The target was 2-oxo-4-hydroxy-4-carboxy-5-ureidoimidazoline decarboxylase.

Target sequence: MLLEEFNRADRDEAVAALRPCVDVGRWYEGLVDRRPFPSIEALVTQATVVAEPFTPREIASALAHHPRIGERSQGDSRESTLSRSEQAGVDPSDAEIQEALRAGNIAYEERFGRVFLIRAAGRSAAEILASLQERLQNDPEVEDLVVAEQLSEIALLRLRGTVTA

Starting minibinder: MREENRFLLRILEEALEEAEEELEEDPGDGELRIYYNDLLALIAQVEEDPDFAASVIQMYIAQFPGEMGERLADLYDEYEEYVEANQ

All structures and outcomes here were predicted by computation, not measured in experiments.

## Mutant 1: Met59

Changing binder methionine 59 to phenylalanine was predicted to improve binding greatly. From helix 3, methionine had packed against target Ile69, Phe116, Ile118 and Ile128. The ring kept those partners and reached Leu101 and Asn105, probably filling this mostly hydrophobic pocket better. This mutant became the parent for subsequent replacements.

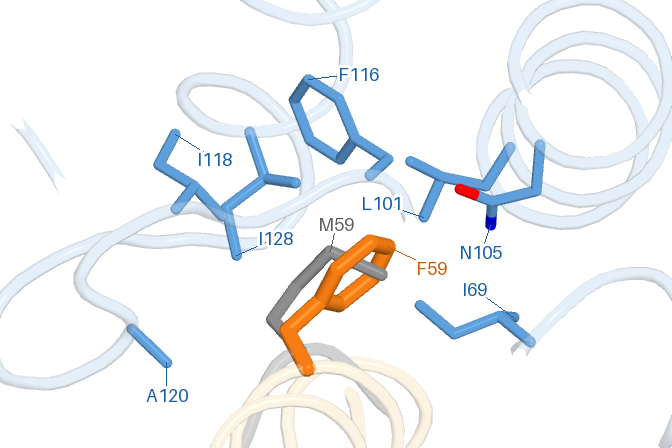
Methionine 59 (gray) to phenylalanine (orange), with target residues in blue, including Ile69, Leu101 and Phe116. These views use one predicted model apiece and draw its polar contacts as dashes; the text counts only contacts that most of the models share.

## Mutant 2: Glu31 and Glu80

With glutamate 31 to methionine and glutamate 80 to isoleucine, predicted affinity fell. Met31 stayed on target Pro20 and added Arg158, while Ile80 found target Arg78 and Thr81. However, the binder shifted, and its Arg2 lost a salt bridge to target Asp94. Neither replacement could be blamed alone.

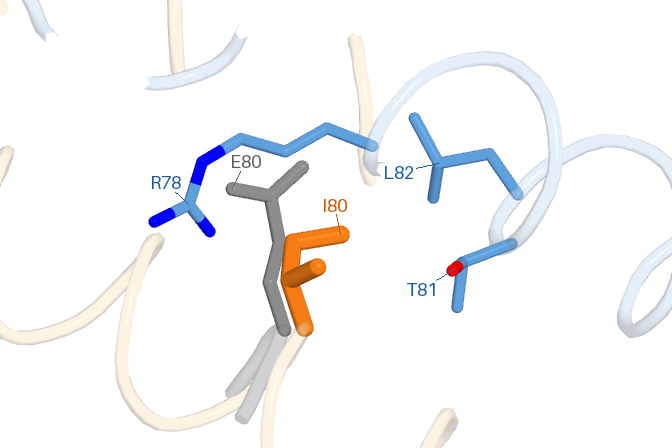
Glutamate 80 to isoleucine near target Arg78 and Thr81, with the parent overlaid on the new pose.

## Mutant 3: Gln63

Glutamine 63 to glutamate weakened the modelled interaction. Both residues, at the end of helix 3, hydrogen-bonded to the backbone of target Ala120 and touched Ile154. Glutamate added packing with target Leu117 and Arg119, but binder Phe59 and Ala62 lost target Ile69. Partly burying a charge may have been costly.

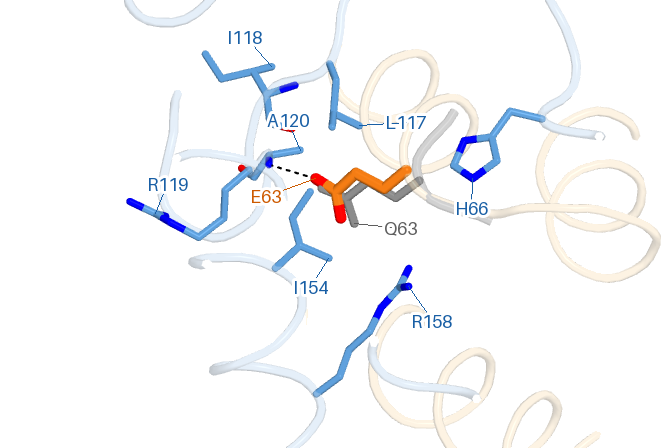
Glutamine 63 to glutamate among target Leu117, Arg119, Ala120 and Ile154.

## Mutant 4: Gln63 and Asp77

Computed binding dropped sharply for glutamine 63 to valine with aspartate 77 to tyrosine. No reliable pose emerged. Binder Asp77 had lacked a steady partner in the parent, so the likelier culprit was valine, which cannot make glutamine's side-chain hydrogen bond.

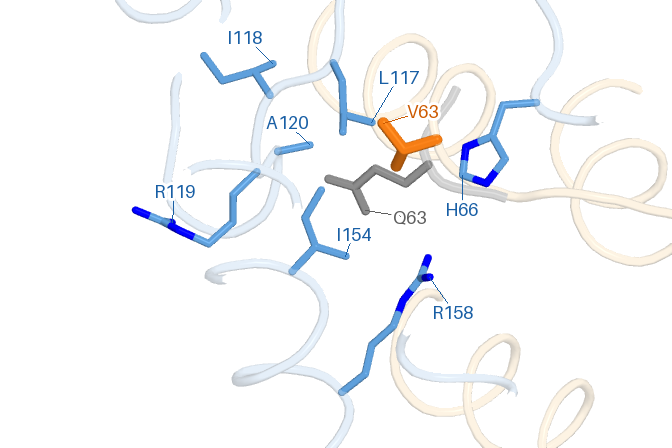
Glutamine 63 to valine, overlaid on the parent's pose near target Ala120 and Ile154.

## Mutant 5: Ile61 and Gln63

Isoleucine 61 to glutamate plus glutamine 63 to tyrosine was predicted to destabilize the complex severely. The binder could not be placed with confidence. Glutamate may have suited target Pro67 less than isoleucine had, and tyrosine may have been too bulky beside target Ala120.

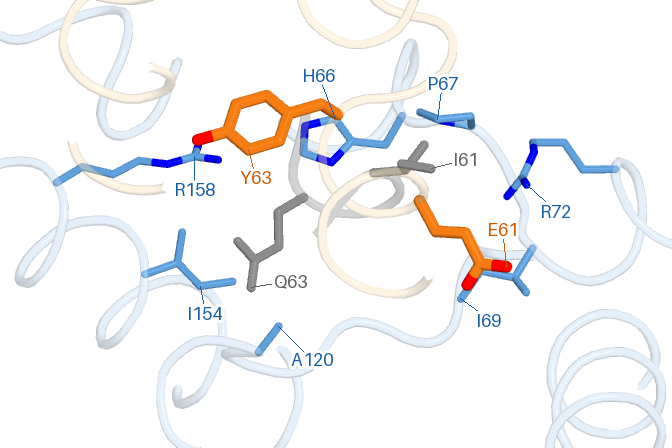
Isoleucine 61 to glutamate and glutamine 63 to tyrosine, overlaid on the parent's pose near target Pro67 and Ala120.

## Mutant 6: Gln58 and Gln63

Pairing glutamine 58 to methionine with glutamine 63 to glutamate lowered predicted affinity. Met58 kept target Ile69 and added Leu101 and Arg102, but binder Ala62 again lost its hold on Ile69. Glu63 had been unfavorable alone, so methionine's own effect remained unclear.

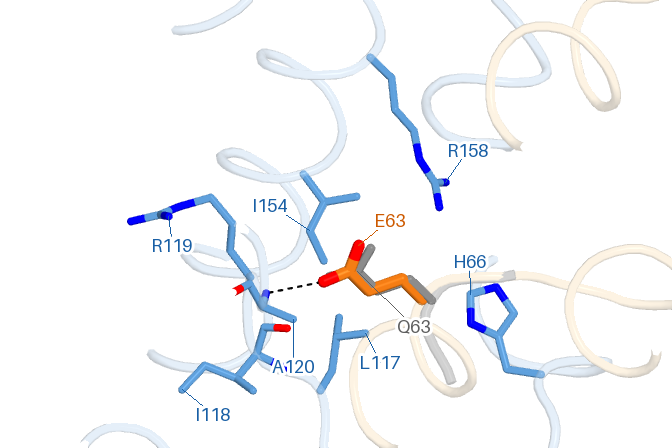
Glutamine 63 to glutamate beside target Ala120, Ile154 and Arg158.

## Mutant 7: Glu31 and Tyr60

After glutamate 31 to valine and tyrosine 60 to phenylalanine, the modelled interaction got much weaker. Local contacts hardly explained it: Phe60 retained target Ala120 and Ala121, and Val31 retained Pro20 while adding Arg158. Changes elsewhere may have mattered, as target Asp94 lost its salt bridge with binder Arg2 and came near the like-charged binder Asp51.

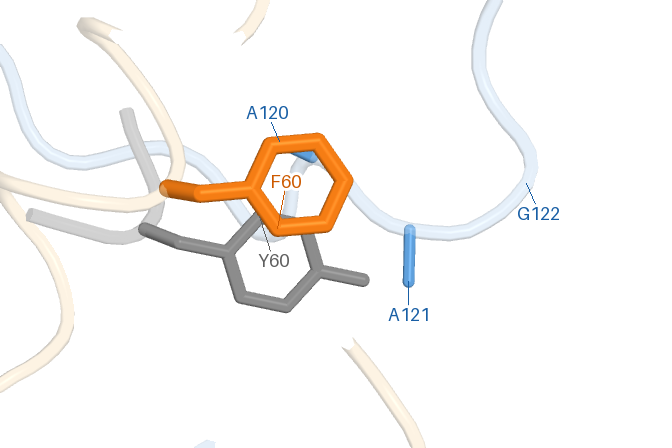
Tyrosine 60 to phenylalanine beside target Ala120, Ala121 and Gly122.

## Mutant 8: Gln58

With glutamine 58 to leucine, predicted affinity rose. Glutamine had rested on target Ile69, and leucine also reached Arg72, leaving other contacts unchanged. A nonpolar side chain plausibly matched the isoleucine and the arginine's aliphatic stem better. This mutant, carrying Leu58 and Phe59, became the parent.

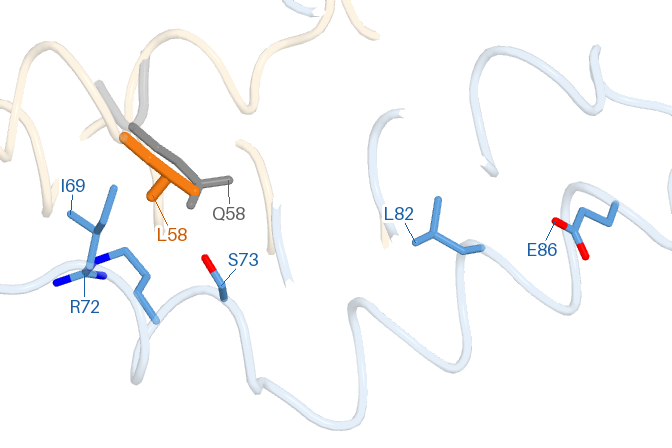
Glutamine 58 to leucine beside target Ile69 and Arg72.

## Mutant 9: Phe64 and Gly69

Together, phenylalanine 64 to tryptophan and glycine 69 to alanine were predicted to stabilize the complex. In the binder's loop, Trp64 only grazed target His66, Pro67 and Arg158, as phenylalanine had, plus His65. Binder Ala69 took over from Ile61 in packing against target Pro67 and may also have steadied helix 4. Their contributions were not separated, and both passed into the new parent.

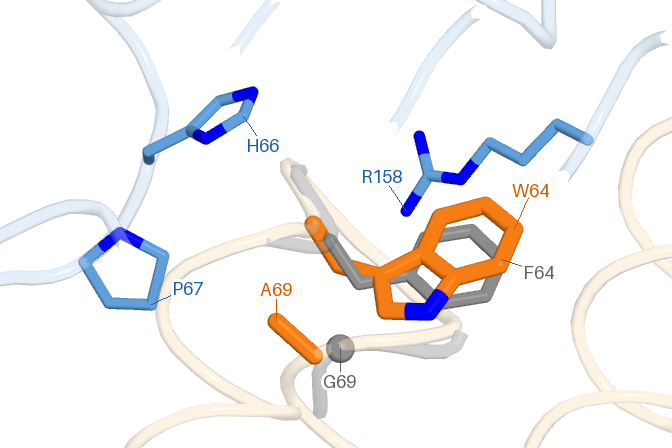
Phenylalanine 64 to tryptophan and glycine 69 to alanine near target His66, Pro67 and Arg158.

## Mutant 10: Asp38 and Leu58

Aspartate 38 to serine with leucine 58 to tyrosine sent computed binding far down. Serine lost aspartate's faint contact with target Arg158, and tyrosine kept target Ile69 but not Arg72. Lost charge attraction, a poorly fitting ring or both could have been responsible.

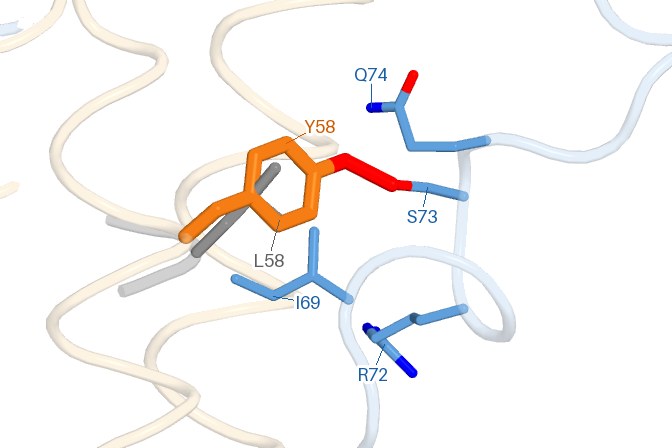
Leucine 58 to tyrosine beside target Ile69 and Arg72.

## Mutant 11: Ile34 and Trp64

Combining isoleucine 34 to tyrosine with tryptophan 64 to methionine was predicted to impair binding greatly. On helix 2, Tyr34 held target Pro20 and Arg158 but lost Cys21, and binder Glu31 left Pro20. Met64 brushed the same residues as tryptophan. The contacts suggested a misfit at 34, though losing the tryptophan may also have mattered.

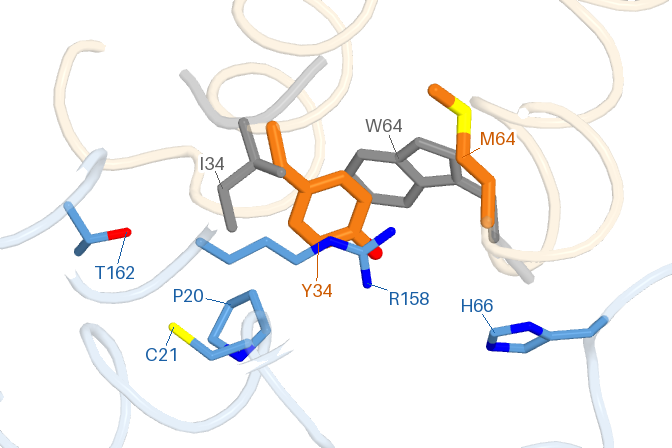
Isoleucine 34 to tyrosine and tryptophan 64 to methionine near target Pro20, Cys21 and His66.

## Mutant 12: Gln45

Glutamine 45 to tryptophan made predicted affinity fall steeply. This helix 2 position traded a hydrogen bond to the backbone of target Arg123 for packing against Ala120 and Arg123. The binder shifted, and its Leu58 lost target Arg72, suggesting that the large ring was hard to accommodate against this loop.

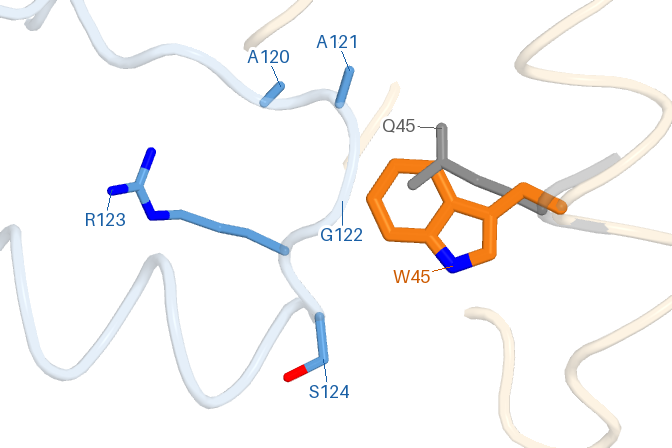
Glutamine 45 to tryptophan beside target Ala120 and Arg123.

## Mutant 13: Gln63

The modelled interaction became far weaker with glutamine 63 to phenylalanine. The ring lay against target Leu117, Ile154 and Arg158 but gave up the hydrogen bond to Ala120, and the pose moved. New polar contacts, including a salt bridge from binder Asp38 to target Arg158, apparently could not compensate.

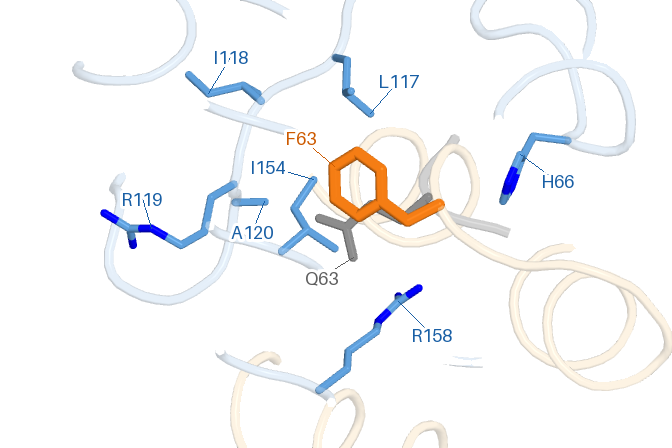
Glutamine 63 to phenylalanine among target Leu117, Ala120, Ile154 and Arg158.

## Mutant 14: Val56 and Tyr60

Valine 56 to phenylalanine alongside tyrosine 60 to isoleucine was predicted to destabilize the complex greatly, and gave no trustworthy pose. Phenylalanine may have crowded target Ala125 and Ile128, where valine had fitted, or isoleucine may have covered target Ala120 and Ala121 less well than a flat ring.

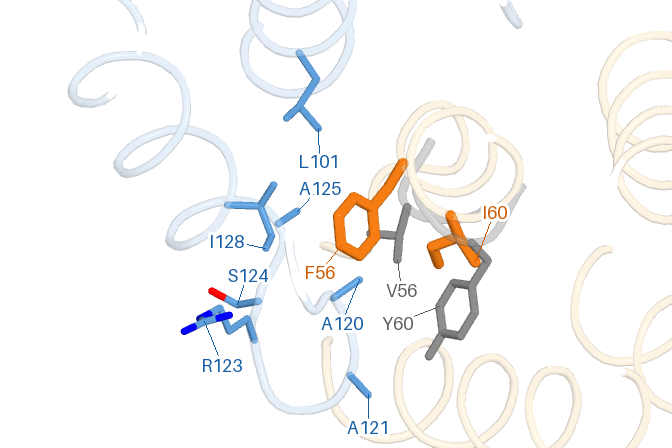
Valine 56 to phenylalanine and tyrosine 60 to isoleucine, overlaid on the parent's pose near target Ala121, Ala125 and Ile128.

## Mutant 15: Trp64

Computed binding went down with tryptophan 64 to glutamate. Glutamate still skimmed target His66 and Arg158, but not His65 or Pro67. Binder Ile34, Leu58 and Pro65 lost target Cys21, Arg72 and His65, respectively, so the ring may have supported the interface indirectly.

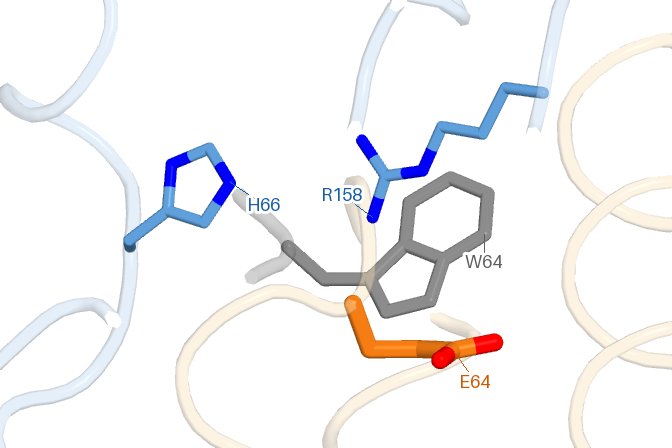
Tryptophan 64 to glutamate near target His66 and Arg158.

## Mutant 16: Ala41 and Pro65

Alanine 41 to valine with proline 65 to serine left predicted affinity essentially unchanged. Valine made fuller contact with target Ala121, and serine kept proline's contacts with target His65 and His66. The pair seemed tolerated, but the parent was retained.

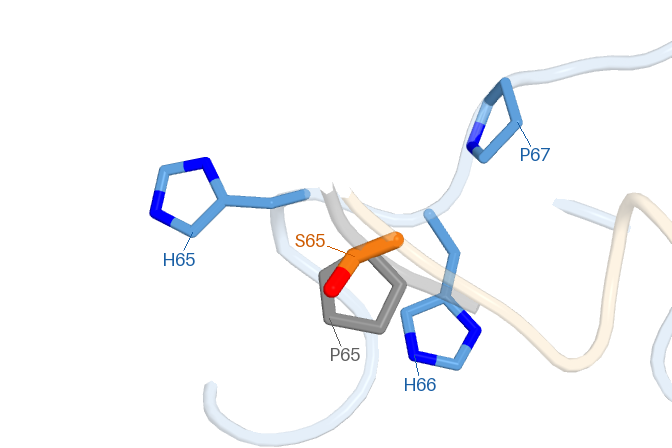
Proline 65 to serine beside target His65, His66 and Pro67.

## What the predictions favored

The best design was mutant 9, which carried Leu58, Phe59, Trp64 and Ala69 and had far higher predicted affinity than the starting binder.

Final sequence: MREENRFLLRILEEALEEAEEELEEDPGDGELRIYYNDLLALIAQVEEDPDFAASVILFYIAQWPGEMAERLADLYDEYEEYVEANQ

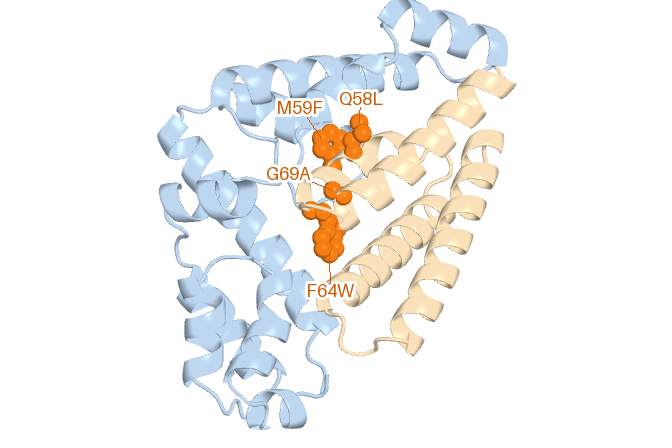
The final complex, with the target pale blue, the binder pale orange and the replaced side chains as orange spheres.

The predictions favored an interface centered on binder helix 3. Aromatic Phe59 filled the pocket around target Phe116 and Ile118, and aliphatic Leu58 lay against target Ile69 and Arg72. Neutral Gln63 hydrogen-bonded to the target backbone, and every mutant that replaced it, whether with a charged, branched or aromatic residue, lost predicted affinity.

Around that core, the models preferred polar Gln45 at the target's Arg123 loop, and Trp64 with Ala69 near target Pro67. Keeping the binder's aliphatic Ile34 and Val56 and aromatic Tyr60 also looked advisable, though that evidence came only from paired replacements. The predictions disfavored glutamate at binder position 64, tryptophan at 45 and, less certainly, rings at 34, 56 and 58. Extra packing tended to help when it preserved the pose and the hydrogen bonds to the target's backbone.